# Tuning a minibinder against phosphoribosyl-AMP cyclohydrolase

The binder covers a patch of phosphoribosyl-AMP cyclohydrolase made up of short strands, the polar loops around them, a separate loop histidine and the C-terminal tail. It is a 64-residue, three-helix minibinder, and its second helix makes most of the contacts.

Target sequence: MIDLDTLKYENGLILAVVQDQKSREVLMCAYMNREALEKTVKTGIAHFWSRSRKQLWKKGETSGHLQKVKEIRIDCDMDSVLLLVEQVGGACHMGYRSCFYRNLKGEVVGEKVFEPKDVY

Starting binder: GLGRYLSRRQQPHFRAMALREIRKQRTREERLRAYNQVVNDLLGDIADPAFDRAFERLLRRAEQ

Modelled complex:
């Protein structure tokens, strides 16, 4: 088990990339501090750190759209992590499976998997 | 306001959900944490003051 303290946090934070374990779709990115990463390891559910609100948050706690972590990978520079997850529902509040649902041309290219009114 | 992030139909659902989570807590600090969890889960790391104003309105409703 790699010691979480050996990761290269920047201002206490490490970037987490979240990827669907089955489809390999990138679902979202967010920051984790040491505590968020530790809770993610202990619970198997993705936790992140909110810089703007200065608190830990458990992804899906309110919506039920949990990100169940199957594997955590560390990049070669040890300054980011990849969370391979089973995504319940969708990662995006607009109803899309992935938060990366629009391309730079403004076109919707992502799969819509729920109606926001049914969850939020 | 909230309209940058939530449709007209989403806003009442957000407020109802947020109020429900706030009411489970007793102190202002606990209520703010619960509210922030709702915002973070829905929108990620959003720093728009409209959500701070929404919290204050919901807090007043919860304090009845």
């Amino acid at each position: 088990m790699i010691d979480l303290d050996t990761l290269k946090y920047e201002n206490g934070l490490i970037l987490a990339v979240v990827q669907d374990q089955k489809s390999r779709e990138v679902l979202m990115c967010a920051y984790m501090n040491r505590e968020a990463l530790e809770k993610t390891v202990k619970t198997g559910i993705a936790h992140f750190w909110s810089r703007s609100r200065k608190q830990l948050w458990k992804k899906g706690e309110t919506s039920g759209h949990l990100q169940k972590v199957k594997e955590i990978r560390i990049d070669c520079d040890m300054d980011s992590v990849l969370l391979l997850v089973e995504q319940v529902g969708g990662a995006c509040h607009m109803g899309y499976r992935s938060c990366f649902y629009r391309n730079l041309k403004g076109e919707v290219v992502g799969e819509k998997v729920f109606e926001p009114k049914d969850v939020y | 306001g909230l309209g940058r992030y939530l449709s007209r139909r989403q806003q009442p659902h957000f407020r109802a959900m947020a109020l429900r989570e706030i009411r489970k807590q007793r102190t202002r600090e606990e209520r703010l944490r619960a509210y922030n969890q709702v915002v973070n889960d829905l929108l990620g790391d959003i720093a728009d003051p409209a959500f701070d104003r929404a919290f204050e309105r919901l807090l007043r409703r919860a304090e009845q």

All the structures here, and every gain, loss or tie, are computational estimates rather than measurements. Each variant is built on the reference, meaning the best design so far, and compared with it. Substitutions are always in the binder, and the residues they contact are the target's.

## 1. M17->L + N36->K

M17, in helix 1, lies against the target's T62 and Y120. N36, in helix 2, hydrogen-bonds to R53 and Q55. With both substitutions, the target is predicted to be bound less well than by the starting design.

L17 reaches Y120 but not T62. K36 bonds only to the backbone of R53, and the salt bridge from binder D52 to that arginine disappears. Putting a positive charge beside R53 may be the problem, but the two substitutions can't be separated.

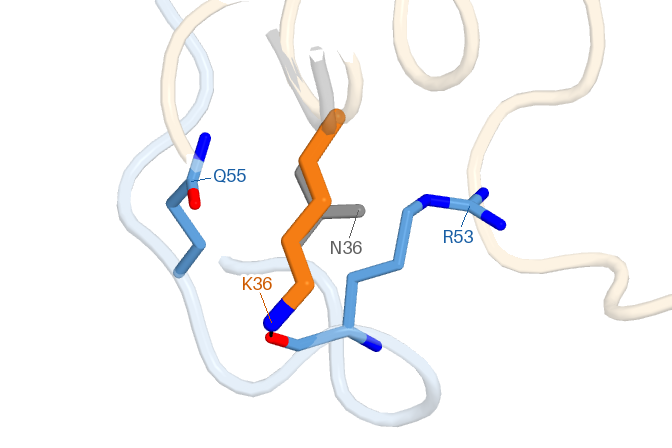
N36->K beside target R53 and Q55, with the old side chain in gray, the new one in orange and target residues in blue. Dashes in these pictures mark polar contacts in a single prediction; the text follows the consensus of the predictions, so the two can differ.

## 2. N40->L + L43->F

Both sit in helix 2. N40 hydrogen-bonds to the target's S50 and rests on W57, while L43 touches H93. The thing to know about this pair is that it strengthens the modelled interaction, so it becomes the reference.

L40 gives up the hydrogen bond but fits against S50, R53 and W57, and F43 stays on H93. Leucine plausibly suits the tryptophan ring and the arginine's nonpolar stem, and phenylalanine offers the histidine a broad face. Either or both could supply the gain.

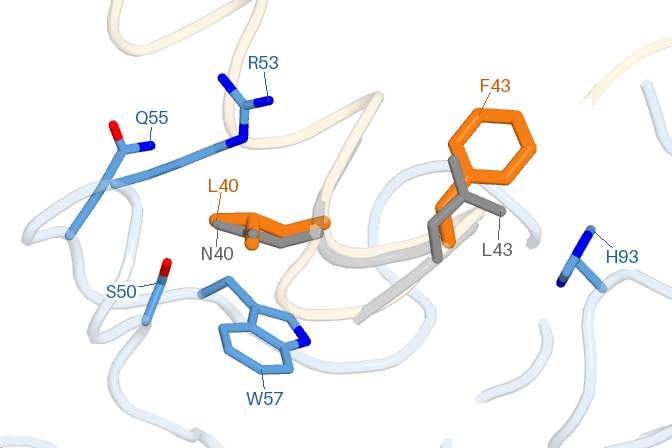
N40->L + L43->F with target S50, R53, Q55, W57 and H93.

## 3. H13->R

H13, in helix 1, leans on the target's Y120. Swapping in arginine should leave an about equally good binder, and the reference stays.

R13 keeps that contact and adds hydrogen bonds to the backbone of K117 and Y120. Bonds at the end of a chain may be too exposed to water to earn much.

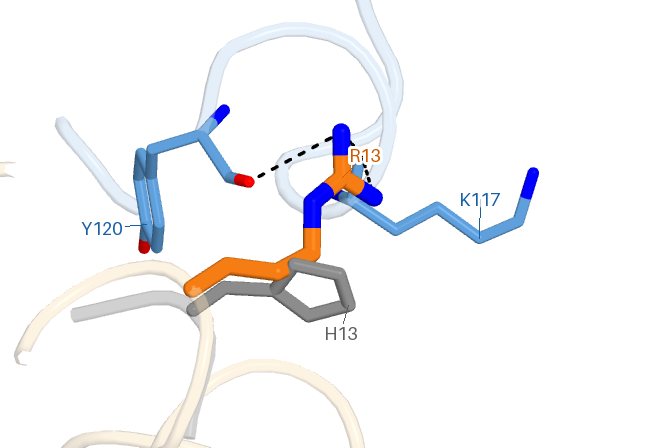
H13->R with target K117 and Y120.

## 4. Q10->E + H13->R

Q10, also in helix 1, only grazes the target's P116, and H13 sits against Y120. Changing both is likely a wash, so neither is carried forward.

E10 now lies on Y120, while R13 touches the same ring and bonds to the K117 backbone. This edge of the interface seems to tolerate either charge.

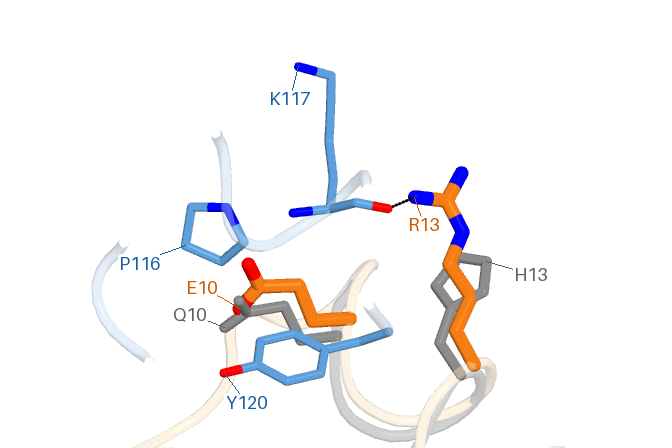
Q10->E + H13->R with target P116, K117 and Y120.

## 5. Q10->E

Here Q10, with its faint contact to target P116, changes alone. The variant's predicted affinity is roughly maintained, and the reference stands.

E10 brushes P116 and Y120, and binder Y5 picks up a backbone hydrogen bond with target H93. Glutamate is about the size of glutamine, and its charge finds no partner, which may explain the tie.

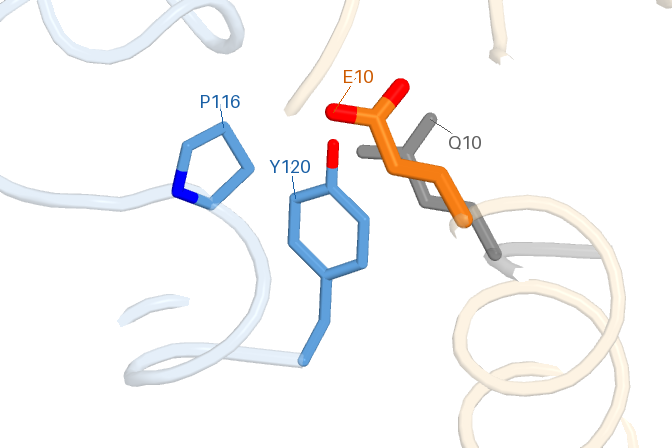
Q10->E with target P116 and Y120.

## 6. D52->M

The binder's D52, in helix 3, forms a salt bridge with the target's R53. When methionine replaces it, binding should weaken, so aspartate stays.

M52 makes no lasting contact with the target. A neutral side chain can't pair with the arginine's charge, which probably accounts for the loss.

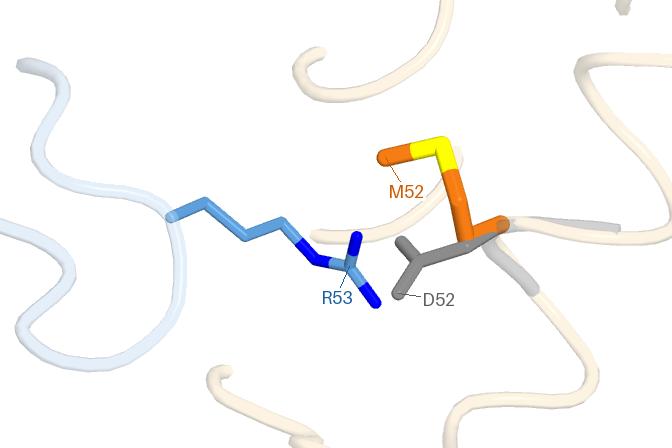
D52->M with target R53.

## 7. L6->V

L6, in the binder's N-terminal loop, has no consistent contact with the target. With valine there, the target is predicted to be bound better, and this becomes the reference.

V6 only skims Y120, but binder Q10 now settles against K117 and Y120. The benefit may be indirect, with the smaller side chain letting the start of helix 1 sit closer to the target's tail.

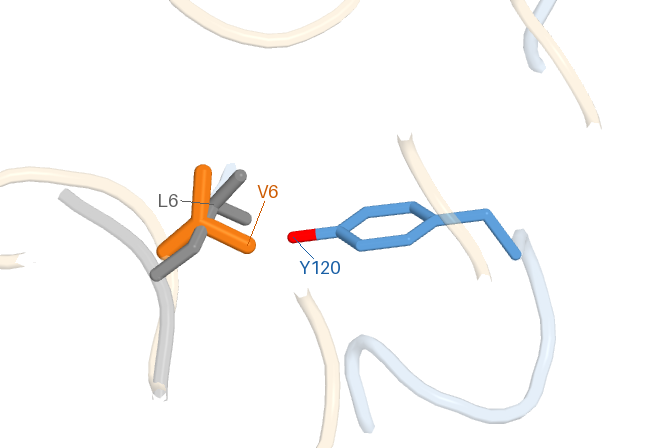
L6->V with target Y120.

## 8. V38->G

V38, in helix 2, sits against the target's T62. Glycine here greatly weakens the computed interaction and is dropped.

G38 hardly reaches T62, and binder Q10 and M17 both lose Y120. Glycine removes nonpolar surface and tends to loosen helices, so the damage probably spreads beyond one contact.

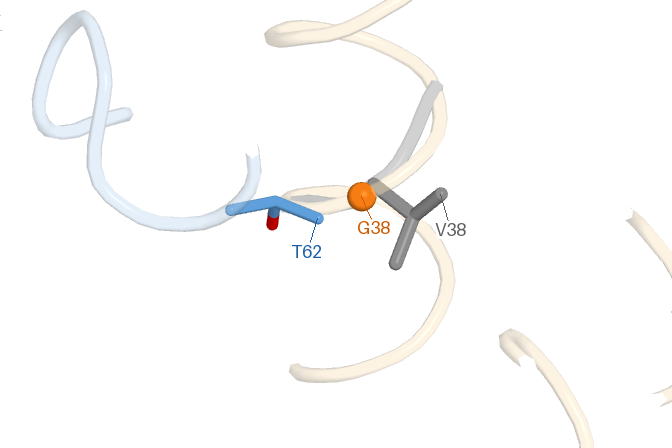
V38->G with target T62.

## 9. Q37->Y

Q37, in helix 2, lies against the target's W57 and E61 and hydrogen-bonds to the K58 backbone. Swapping in tyrosine is expected to leave a much weaker binder, so the reference holds.

This variant can't be placed on the target with confidence, leaving no contacts to interpret. One guess is that a rigid ring is too bulky for the space.

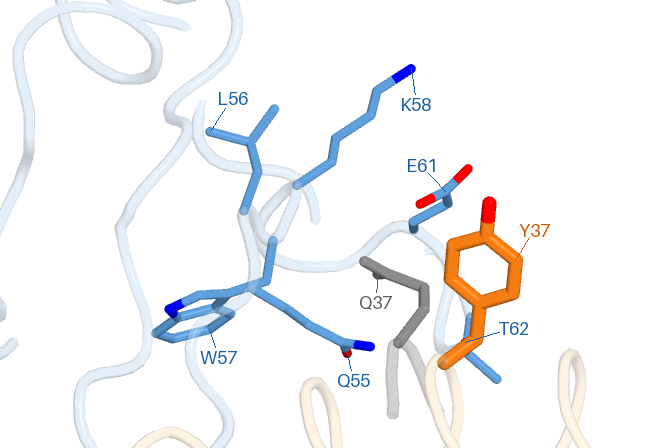
Q37->Y with target Q55, L56, W57, K58, E61 and T62.

## 10. D45->H

D45, in the loop after helix 2, hydrogen-bonds to the target's S50 and S52 and to the backbone of R51 and S52. Histidine is likely a major setback and isn't kept.

H45 rests against R51 and S52 with none of those bonds. A compact carboxylate can accept hydrogen bonds from several hydroxyls and backbone NH groups at once, which a histidine ring presumably can't match.

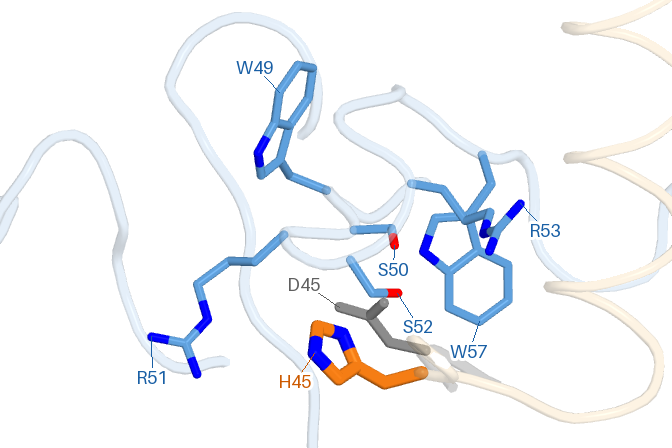
D45->H with target W49, S50, R51, S52, R53 and W57.

## 11. L40->A

L40 fits against the target's S50, R53 and W57. With alanine, predicted affinity falls sharply, so leucine stays.

A40 touches only W57, and binder Q10 loses Y120. The methyl group appears too small to fill the space. This shows leucine's value over alanine in the models, though not its share of the gain in variant 2.

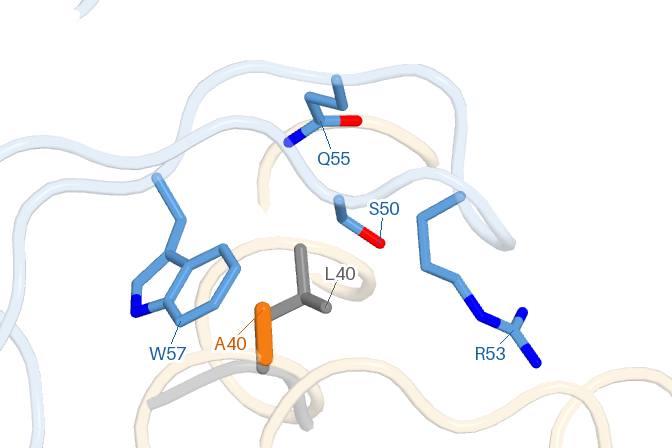
L40->A with target S50, R53, Q55 and W57.

## 12. Q37->A

Q37 still contacts the target's W57 and E61 and bonds to the K58 backbone. When it is cut back to alanine, binding should strengthen, and this variant becomes the reference.

A37 makes only glancing contact with Q55, E61 and T62, while binder L42 gains S63. A small, helix-favoring residue may let helix 2 seat better, outweighing the lost hydrogen bond. That reading also fits the tyrosine result.

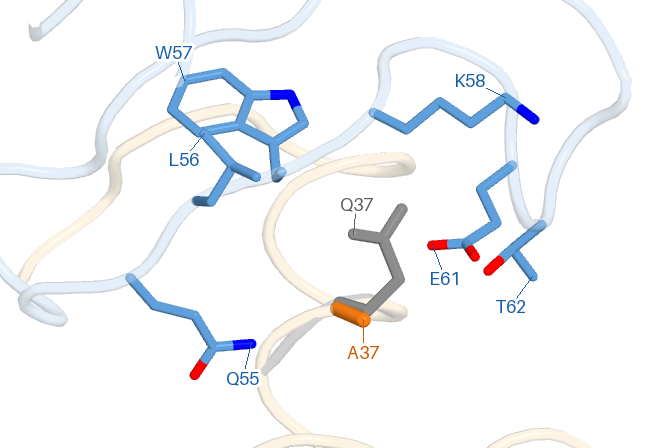
Q37->A with target Q55, L56, W57, K58, E61 and T62.

## 13. L40->A

The same substitution returns, now alongside A37, with L40 still covering the target's S50, R53 and W57. The target is predicted to be bound far less well than by the reference, which is unchanged.

A40 again keeps only W57, and binder V6 and F14 lose Y120. A new salt bridge from binder D45 to target R51 doesn't compensate. Bulk at position 40 seems to matter in both backgrounds.

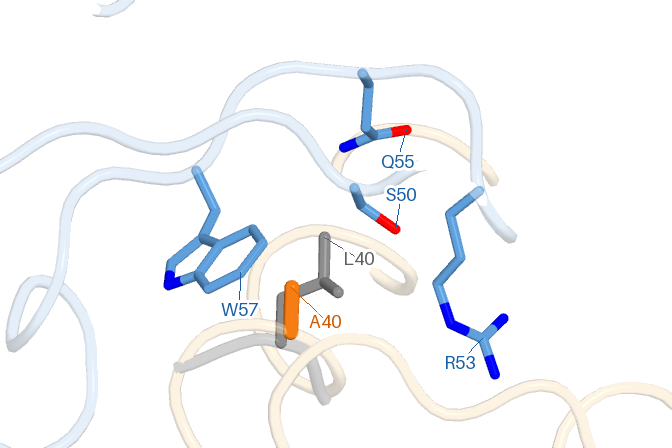
L40->A in the A37 background, with target S50, R53, Q55 and W57.

## 14. D41->N

D41, in helix 2, hydrogen-bonds to the target's backbone from G60 through S63 and to the S63 side chain. Asparagine severely weakens the modelled interaction and is not kept.

N41 bonds to the backbone of K58, G60 and E61 instead, letting go of S63. The shape is nearly the same, so the loop probably wants the charge, with both oxygens accepting hydrogen bonds.

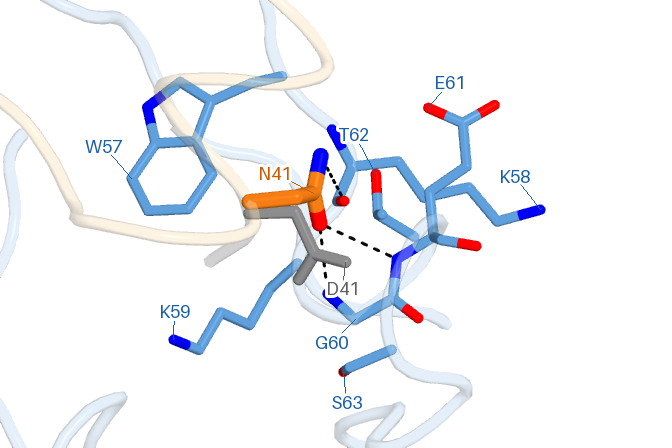
D41->N with target W57 and the K58 to S63 stretch.

## 15. D52->E

Binder D52 is still paired with the target's R53. Swapping in glutamate is predicted to leave a weaker binder, so the reference stays.

E52 keeps the salt bridge, and the local contacts don't explain the drop. Binder V6 and F14 lose Y120, so the longer side chain may shift the pose. Charge alone seems insufficient here.

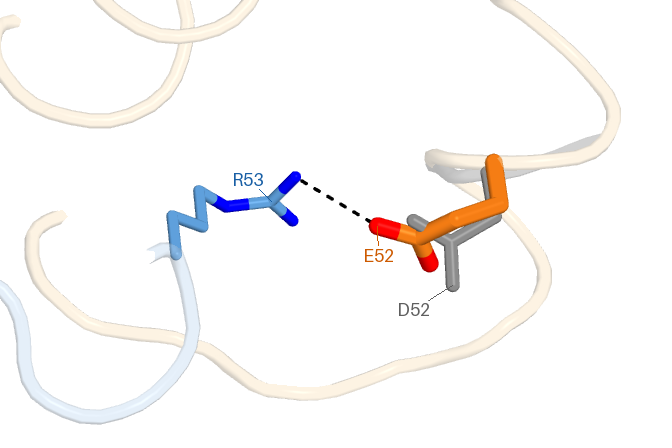
D52->E with target R53.

## 16. L42->F

L42, in helix 2, nestles against the target's S63 and Y120. Phenylalanine is likely a large setback, and leucine is retained.

F42 keeps Y120 and gains a backbone hydrogen bond with H93, but loses S63. Binder V6 and Q10 also come off the target's tail, suggesting that the larger ring nudges Y120 away from them.

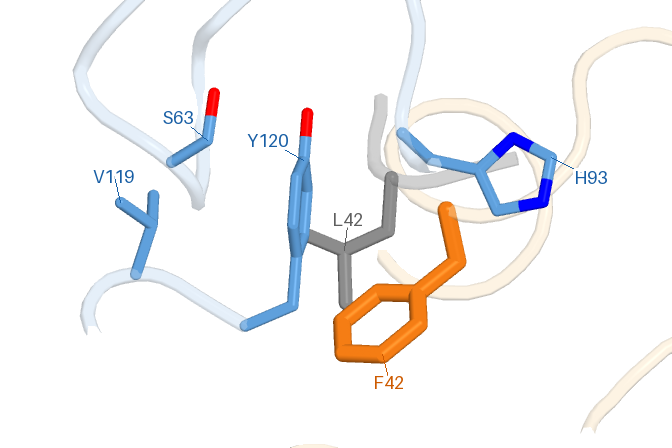
L42->F with target S63, H93, V119 and Y120.

## 17. D41->Q

D41 holds its hydrogen bonds along the target's G60 to S63 loop. With glutamine, computed affinity drops steeply, and the reference stands.

Q41 bonds to the backbone of K58, E61 and T62 but misses G60 and S63. Being both neutral and longer, it probably can't sit in the loop as aspartate does.

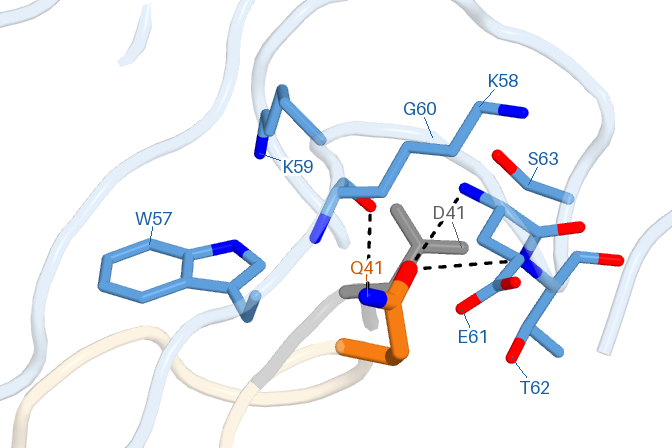
D41->Q with target W57 and the K58 to S63 stretch.

## 18. D41->S

This variant puts a short hydroxyl side chain where D41 meets the target's G60 to S63 loop. Binding should weaken a great deal, so aspartate stays.

S41 bonds to E61 and T62 but not to G60 or S63, and binder V6, F14 and M17 lose Y120. Every neutral replacement tried fares badly regardless of size, which points to the carboxylate itself.

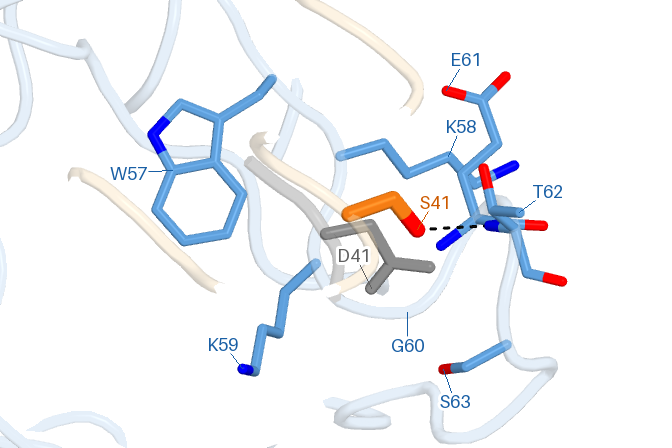
D41->S with target W57 and the K58 to S63 stretch.

## 19. V39->A + L40->E

In helix 2, V39 just brushes the target's R53, while L40 lies against S50, R53 and W57. With both substitutions, the target is predicted to be bound far less well, and neither is kept.

No reliable bound arrangement emerges. Burying a charge against W57 could be costly even with R53 nearby, but the alanine's part can't be separated out.

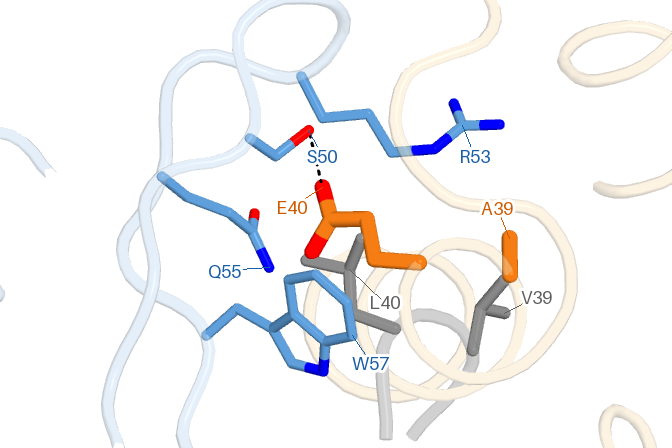
V39->A + L40->E with target S50, R53, Q55 and W57.

## What the target wants

The best design is variant 12, which carries L6->V + Q37->A + N40->L + L43->F. It is predicted to bind far better than the start, with a confidently modelled interface.

Final binder: GLGRYVSRRQQPHFRAMALREIRKQRTREERLRAYNAVVLDLFGDIADPAFDRAFERLLRRAEQ

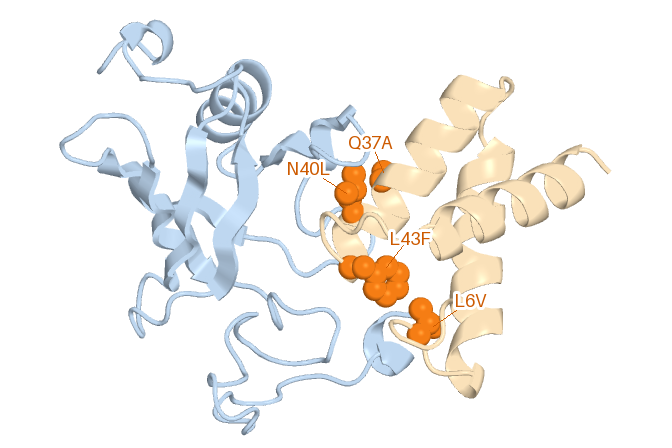
The final complex, with the target in pale blue, the binder in pale orange and side chains that differ from the start as orange spheres.

The predictions favor aspartates at binder positions 41, 45 and 52. D41 engages the target's G60 to S63 loop, D45 engages S50 to S52, and D52 pairs with R53. Every replacement tried does worse, even glutamate at 52.

Around these, the models prefer well-fitted nonpolar side chains: valine at 38 against the target's T62, leucine at 40 against W57 and R53, and leucine at 42 against S63 and Y120. F43 on H93 is part of the best design but is never tested alone. Going smaller helps at positions 37 and 6, while the polar swaps at 10 and 13 make little difference.

On these predictions, avoid a bulky ring at 37 or 42, glycine at 38, alanine at 40 and any trade of the key aspartates for neutral residues.